# Substitutions in a minibinder against the D-methionine ABC transporter ATP-binding protein

The surface this binder covers is a set of largely hydrophobic β-strands, bordered by helices and polar loops, on the ATP-binding protein of a bacterial D-methionine ABC transporter. The 87-residue minibinder pairs its fourth and fifth strands with the target's strands through backbone hydrogen bonds.

Target sequence: MAIARALASNPKVLLCDEATSALDPATTRSILELLKDINRRLGLTILLITHEMDVVKRICDCVAVISNGELIEQDTVSEVFSHPKTPLAQKFIQSTLHLDIPEDYQERLQAEPFTDCVPMLRLEFTGQSVDAPLLSETARRFNVNNNIISAQMDYAGGVKFGIMLTEMHGTQQDTQAAIAWLQEHHVKVEVLGYV

Starting binder: GNYLRSVSIESEKDKDGKKWIVVTFEDSDGNTSKVFFRIPPKAEVILFIRYSENSPDGPLEVIYIPSRKPKITRDPKDPNTVYIELQ

All structures here are modelled, and all effects on binding are predicted from them, not measured. Each trial is built on, and compared with, the best design so far. Residues belong to the binder unless marked as the target's.

## Trial 1: Phenylalanine in place of Arg50

This substitution leaves the ranking about the same and is not kept. On strand 4, Arg50 hydrogen-bonds to target Asn39 and Ile59 and forms a salt bridge with target Asp61. Phenylalanine gives up the side-chain polar bonds but adds packing against target Lys36, Ile46, Leu48 and Cys60, which may compensate.

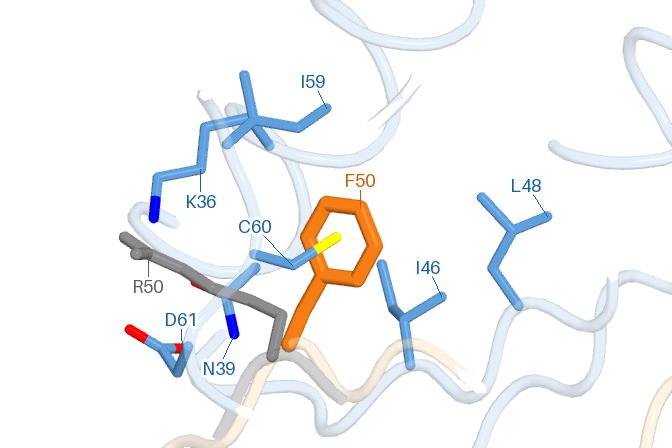
Phenylalanine (orange) in place of Arg50 (gray), with target residues including Asn39, Ile59 and Asp61 in blue. Throughout, dashed lines are the polar contacts of just the one model drawn; the description keeps to bonds found in a majority of the models.

## Trial 2: Asparagine in place of Ile65, histidine in place of Arg68

The pair is predicted to be tolerated, without gain, and is set aside. Position 65 trades hydrophobic contact with target Ile3 for a hydrogen bond to target Ser21, and its backbone pairing moves from target Leu15 to Asp17. His68 loses arginine's salt bridge to that aspartate.

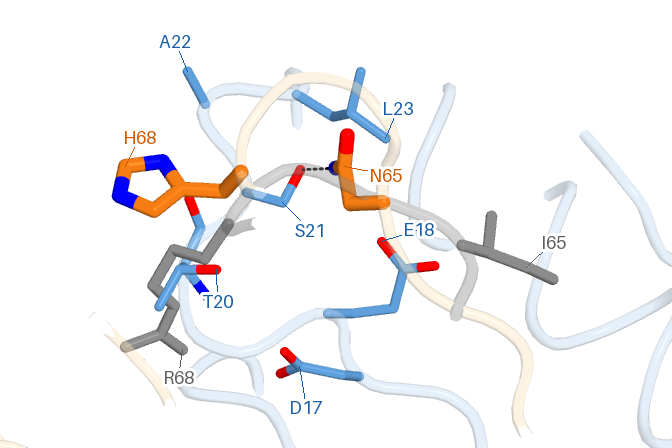
Asparagine in place of Ile65 and histidine in place of Arg68 near target Asp17 and Ser21, with the old binder overlaid on the new pose.

## Trial 3: Histidine in place of Ala43, tyrosine in place of Gly58, methionine in place of Glu61

The variant ranks worse and is dropped. The binder shifts: Glu61 pairs with the backbone of target Val13, whereas Met61 pairs with target Ile46 and Leu48. His43 bonds to target Asn68 and Tyr58 rests against target Gly43 and Leu44, but Ile21 and Phe37 lose hydrophobic contacts. The rearrangement may cost more than it adds.

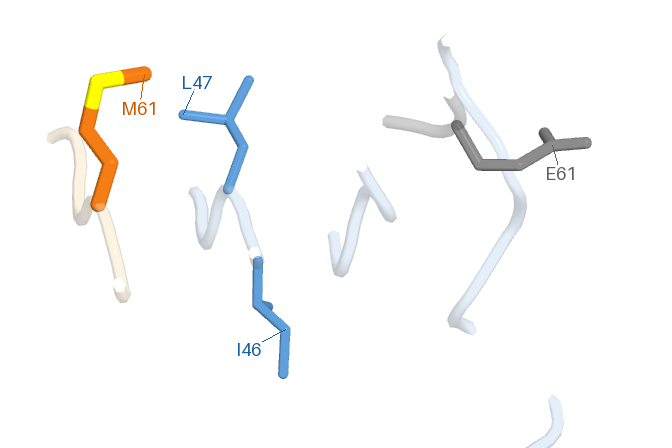
Methionine in place of Glu61 beside target Ile46 and Leu47, with the old binder overlaid on the new pose.

## Trial 4: Tyrosine in place of both Ile9 and Val45, phenylalanine in place of Arg68

The modelled interface deteriorates, so none is kept. Tyr9 meets target Ala64 but loses the backbone bond to target Gln74. Tyr45 adds contact with target His51, while Phe68 cannot form the salt bridge to target Asp17. The lost polar bonds may matter, though other variants give up Arg68 without penalty.

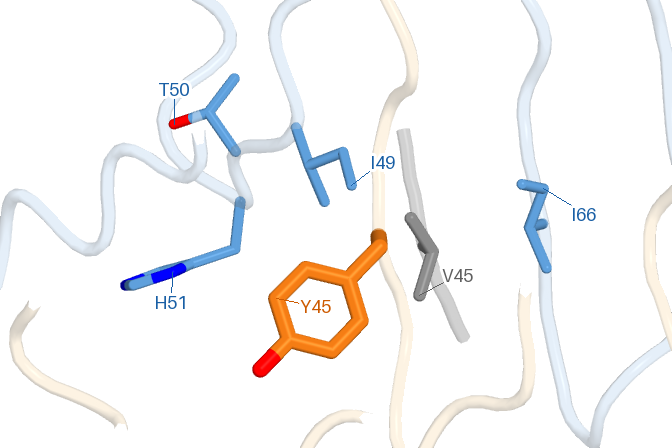
Tyrosine in place of Val45, near target Ile49, His51 and Ile66.

## Trial 5: Tyrosine in place of Trp20, phenylalanine in place of Arg50, lysine in place of Ser52

The ranking hardly moves, and the starting design stays. Either ring at position 20 only grazes target Gly69. Phe50 again exchanges polar bonds for packing, and Lys52 loses serine's hydrogen bonds to target Gly43 and Thr45. New contacts elsewhere, including a salt bridge from Asp57 to target Lys12, may offset this.

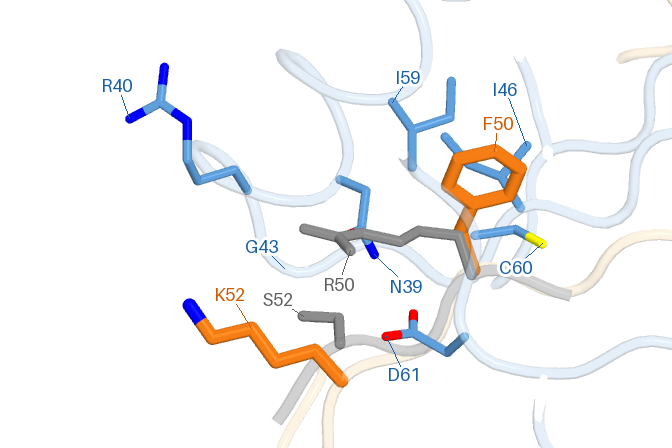
Phenylalanine in place of Arg50 and lysine in place of Ser52, near target Asn39, Gly43 and Asp61.

## Trial 6: Arginine in place of Glu10, proline in place of Asp57, leucine in place of Arg68

This set ranks about level and is not carried forward. Positions 10 and 57 remain at the fringe of the interface. Leu68 still lies against target Asp17, with a backbone hydrogen bond replacing the salt bridge, which suggests that this charge pair is dispensable.

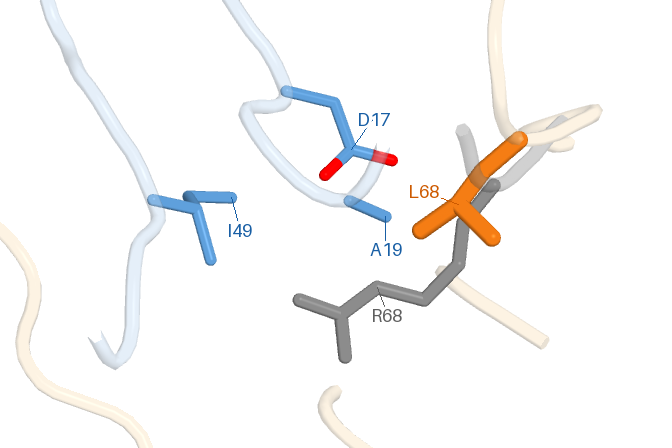
Leucine in place of Arg68, near target Asp17, Ala19 and Ile49.

## Trial 7: Glycine in place of Phe48

The glycine variant ranks better and becomes the best design so far. On strand 4, Phe48 sits among target Leu48, Thr50, Met53, Val56, Cys60 and Val63. Glycine keeps only the backbone bond to target Leu48, while nearby Ile46 gains contact with target Thr50 and His51. Removing a buried ring usually hurts, so this one may crowd the site and keep the strand from settling.

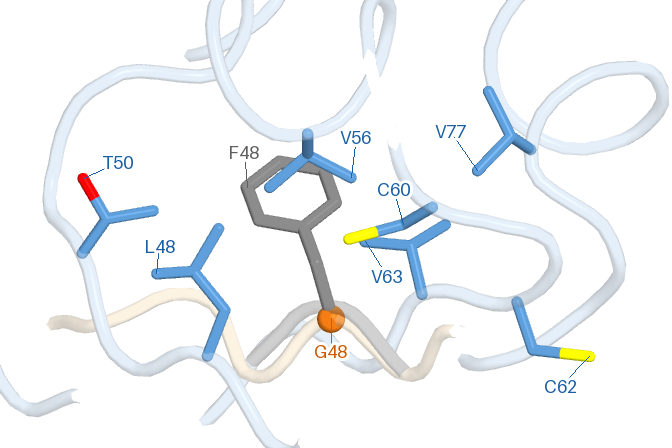
Glycine in place of Phe48, facing target Leu48, Thr50, Val56 and Val63.

## Trial 8: Leucine in place of Phe37, serine in place of Asp57

Together these are predicted to be advantageous, and both are kept. Phe37, on strand 3, touches target Leu15, Leu47 and Ile49, whereas leucine only brushes the last. In a loop, Ser57 gains a backbone hydrogen bond to target Lys12. Either that bond or reduced crowding could contribute.

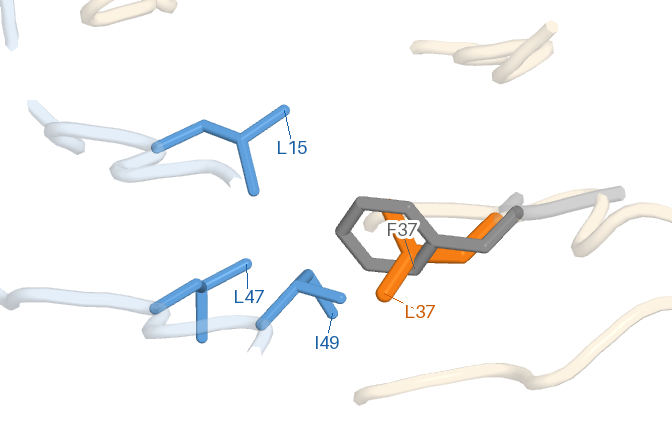
Leucine in place of Phe37, opposite target Leu15, Leu47 and Ile49.

## Trial 9: Arginine in place of Ser57

Arginine makes no real difference to the ranking, so serine stays. The backbone bond to target Lys12 disappears, and Arg57 finds no stable partner. That bond therefore seems to count for little.

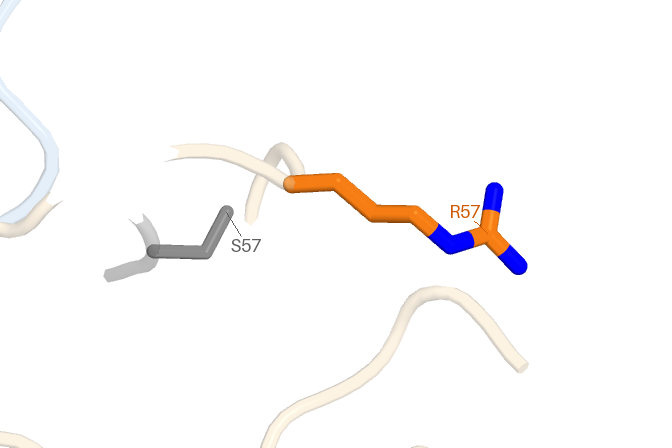
Arginine in place of Ser57, with the old binder overlaid on the new pose and no target residue close enough to draw.

## Trial 10: Tryptophan in place of Val45

The modelled interface improves, and tryptophan is carried forward. Both residues contact target Ile49 and Ile66 and pair with the latter's backbone, so the partners alone do not explain the gain. The larger ring may cover this hydrophobic patch more fully, and Ala43 also gains a backbone bond to target Asn68.

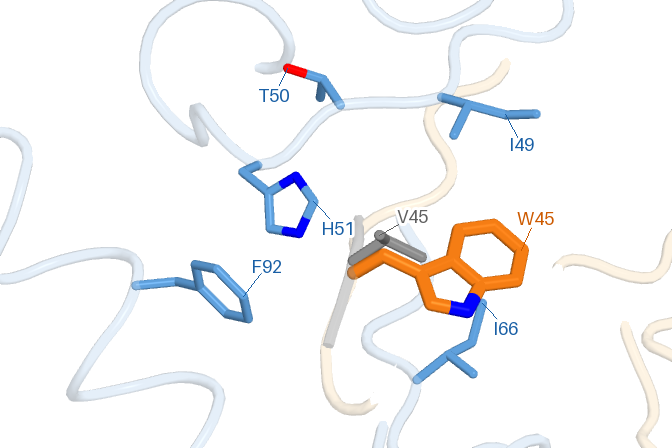
Tryptophan in place of Val45, near target Ile49, Ile66 and Phe92.

## Trial 11: Glycine in place of Lys19, alanine in place of Val35, glutamine in place of Glu61

This combination ranks lower and is discarded. Gly19 loses a salt bridge to target Glu70 and a hydrogen bond to target Asn68, and Ala35 no longer reaches target Leu47. Gln61 keeps its backbone pairing and adds contact with target Pro11, apparently too little to compensate.

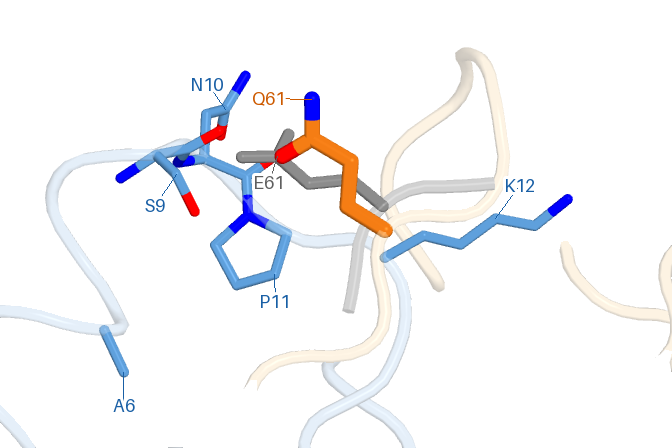
Glutamine in place of Glu61, near target Ser9, Pro11 and Lys12.

## Trial 12: Aspartate in place of Glu10, arginine in place of Leu37

The pair ranks far worse and is rejected. Position 10 loses only a glancing contact with target Leu71. Arg37 forms a salt bridge with target Asp17 while staying against target Ile49. Burying a charge on this hydrophobic face plausibly costs more than the bridge returns, though arginine is not tested alone.

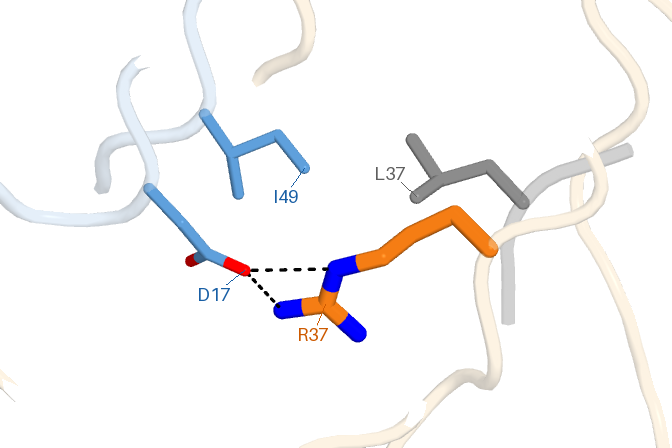
Arginine in place of Leu37, beside target Asp17 and Ile49.

## Trial 13: Methionine in place of Trp45, alanine in place of Ile63, glycine in place of Pro66

The variant ranks higher and is now the best design so far. Met45 retains contact with target Ile49 and the backbone bond to target Ile66. On strand 5, Ala63 keeps its pairing but touches target Ala6 and Pro11 instead of Leu14. Gly66 skims target Asp17, to which Tyr64 now hydrogen-bonds. Less bulk and a freer backbone may let the strand fit more closely, but no single substitution can be credited.

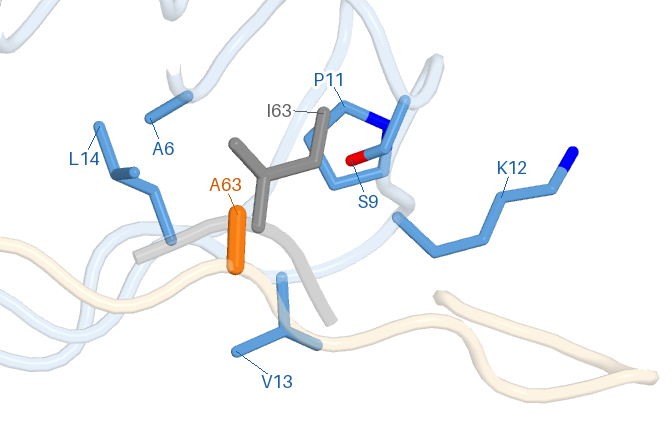
Alanine in place of Ile63, near target Ala6, Pro11 and Leu14.

## Trial 14: Leucine in place of both Ile21 and Ile46, isoleucine in place of Leu37

These isomer swaps are predicted to be neutral and are not adopted. Leu21 keeps target Ile66 but loses target Glu70 and Leu71, and Ile37 eases away from target Ile49. Leu46 exchanges target His51 for target Val63 and Val65. Hydrophobic character may matter more here than exact branching.

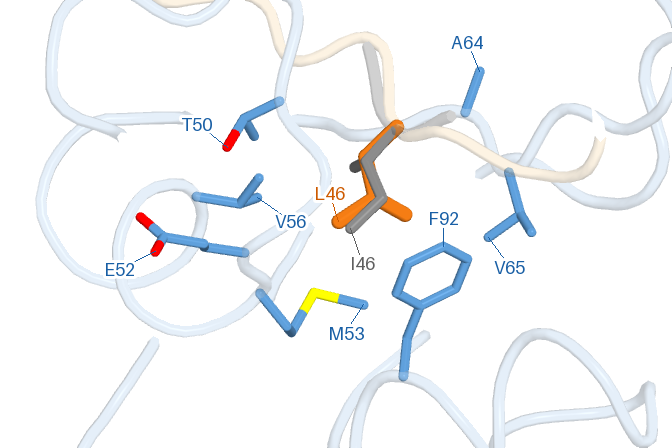
Leucine in place of Ile46, among target Met53, Val56, Val65 and Phe92.

## Trial 15: Isoleucine in place of Arg50, asparagine in place of Gly66

The two together are predicted to be damaging, and neither is kept. Ile50 retains backbone pairing but loses arginine's hydrogen bonds to target Asn39 and Ile59. Asn66 bonds to target Asp17, while Tyr64 loses its own bond there. Since phenylalanine is tolerated at position 50, losing the charge is unlikely to be the whole cause.

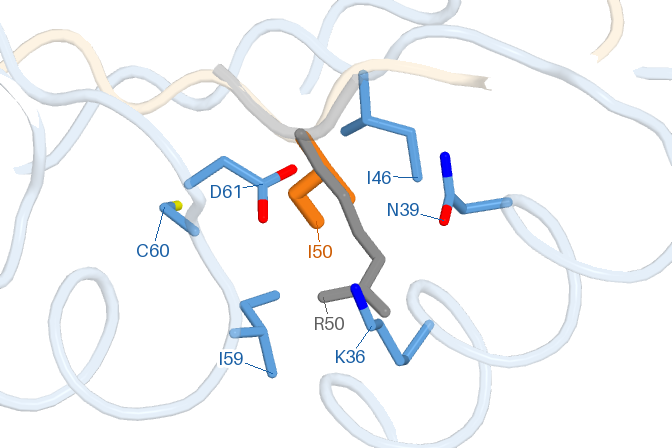
Isoleucine in place of Arg50, near target Asn39, Ile46 and Ile59.

## Trial 16: Valine in place of Met45, aspartate in place of Ser57, lysine in place of Glu61

The ranking is essentially unchanged, so these are left out. Val45 preserves methionine's contacts and adds target His51, and position 57 stays peripheral. Lys61 adds a hydrogen bond to the backbone of target Ser9. Losses elsewhere, including the bond from Ile9 to target Gln74, may cancel these gains.

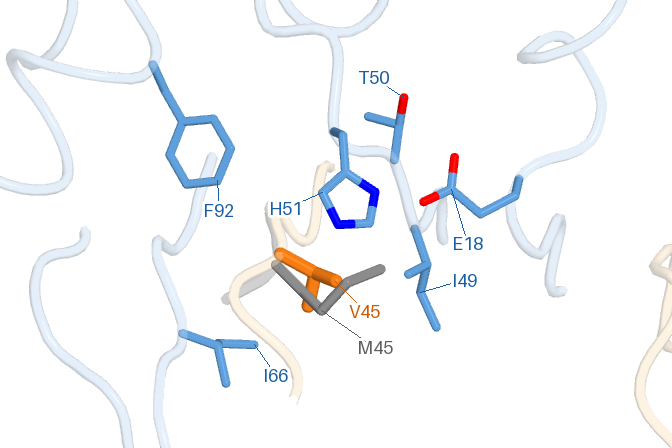
Valine in place of Met45, near target Ile49, His51 and Ile66.

## The final design and what the target wants

The best design overall comes from trial 13 and ranks far better than the start, with a confidently predicted interface. It carries Leu37, Met45, Gly48, Ser57, Ala63 and Gly66.

Final binder: GNYLRSVSIESEKDKDGKKWIVVTFEDSDGNTSKVFLRIPPKAEMILGIRYSENSPSGPLEVAYIGSRKPKITRDPKDPNTVYIELQ

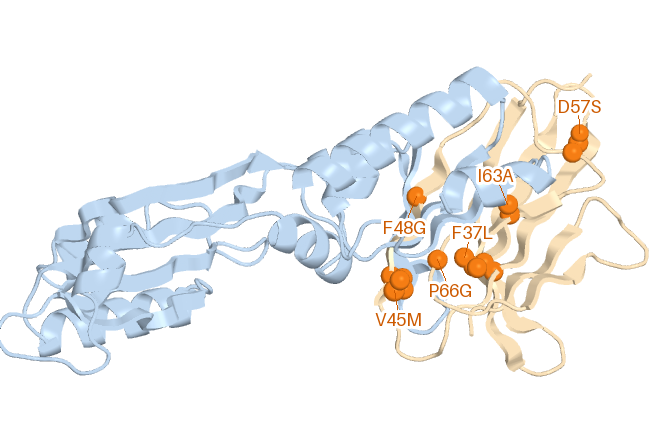
The final complex, with the target pale blue, the binder pale orange and side chains that differ from the start as orange spheres.

The predictions favor backbone pairing along binder positions 45–50 and 61–65, with side chains that leave room for it. The clearest preference is for glycine over phenylalanine at 48. Leu37, Ala63 and Gly66 fit the same pattern, although each is supported only in combination.

Hydrophobic residues suit positions 21, 35, 37, 45 and 46, which cover target Leu47, Ile49, Ile66 and Phe92. At 45, tryptophan outranks valine in a direct comparison, while methionine and valine both serve in later combinations. At the polar rim, the favored design keeps Lys19 beside target Glu70, Arg50 beside target Asn39 and Tyr64 beside target Asp17. Positions 57 and 68 appear permissive.

The predictions argue most strongly against arginine at 37, and also against trimming Lys19 and Val35 or shifting the strand pairing, though these warnings all come from combined substitutions.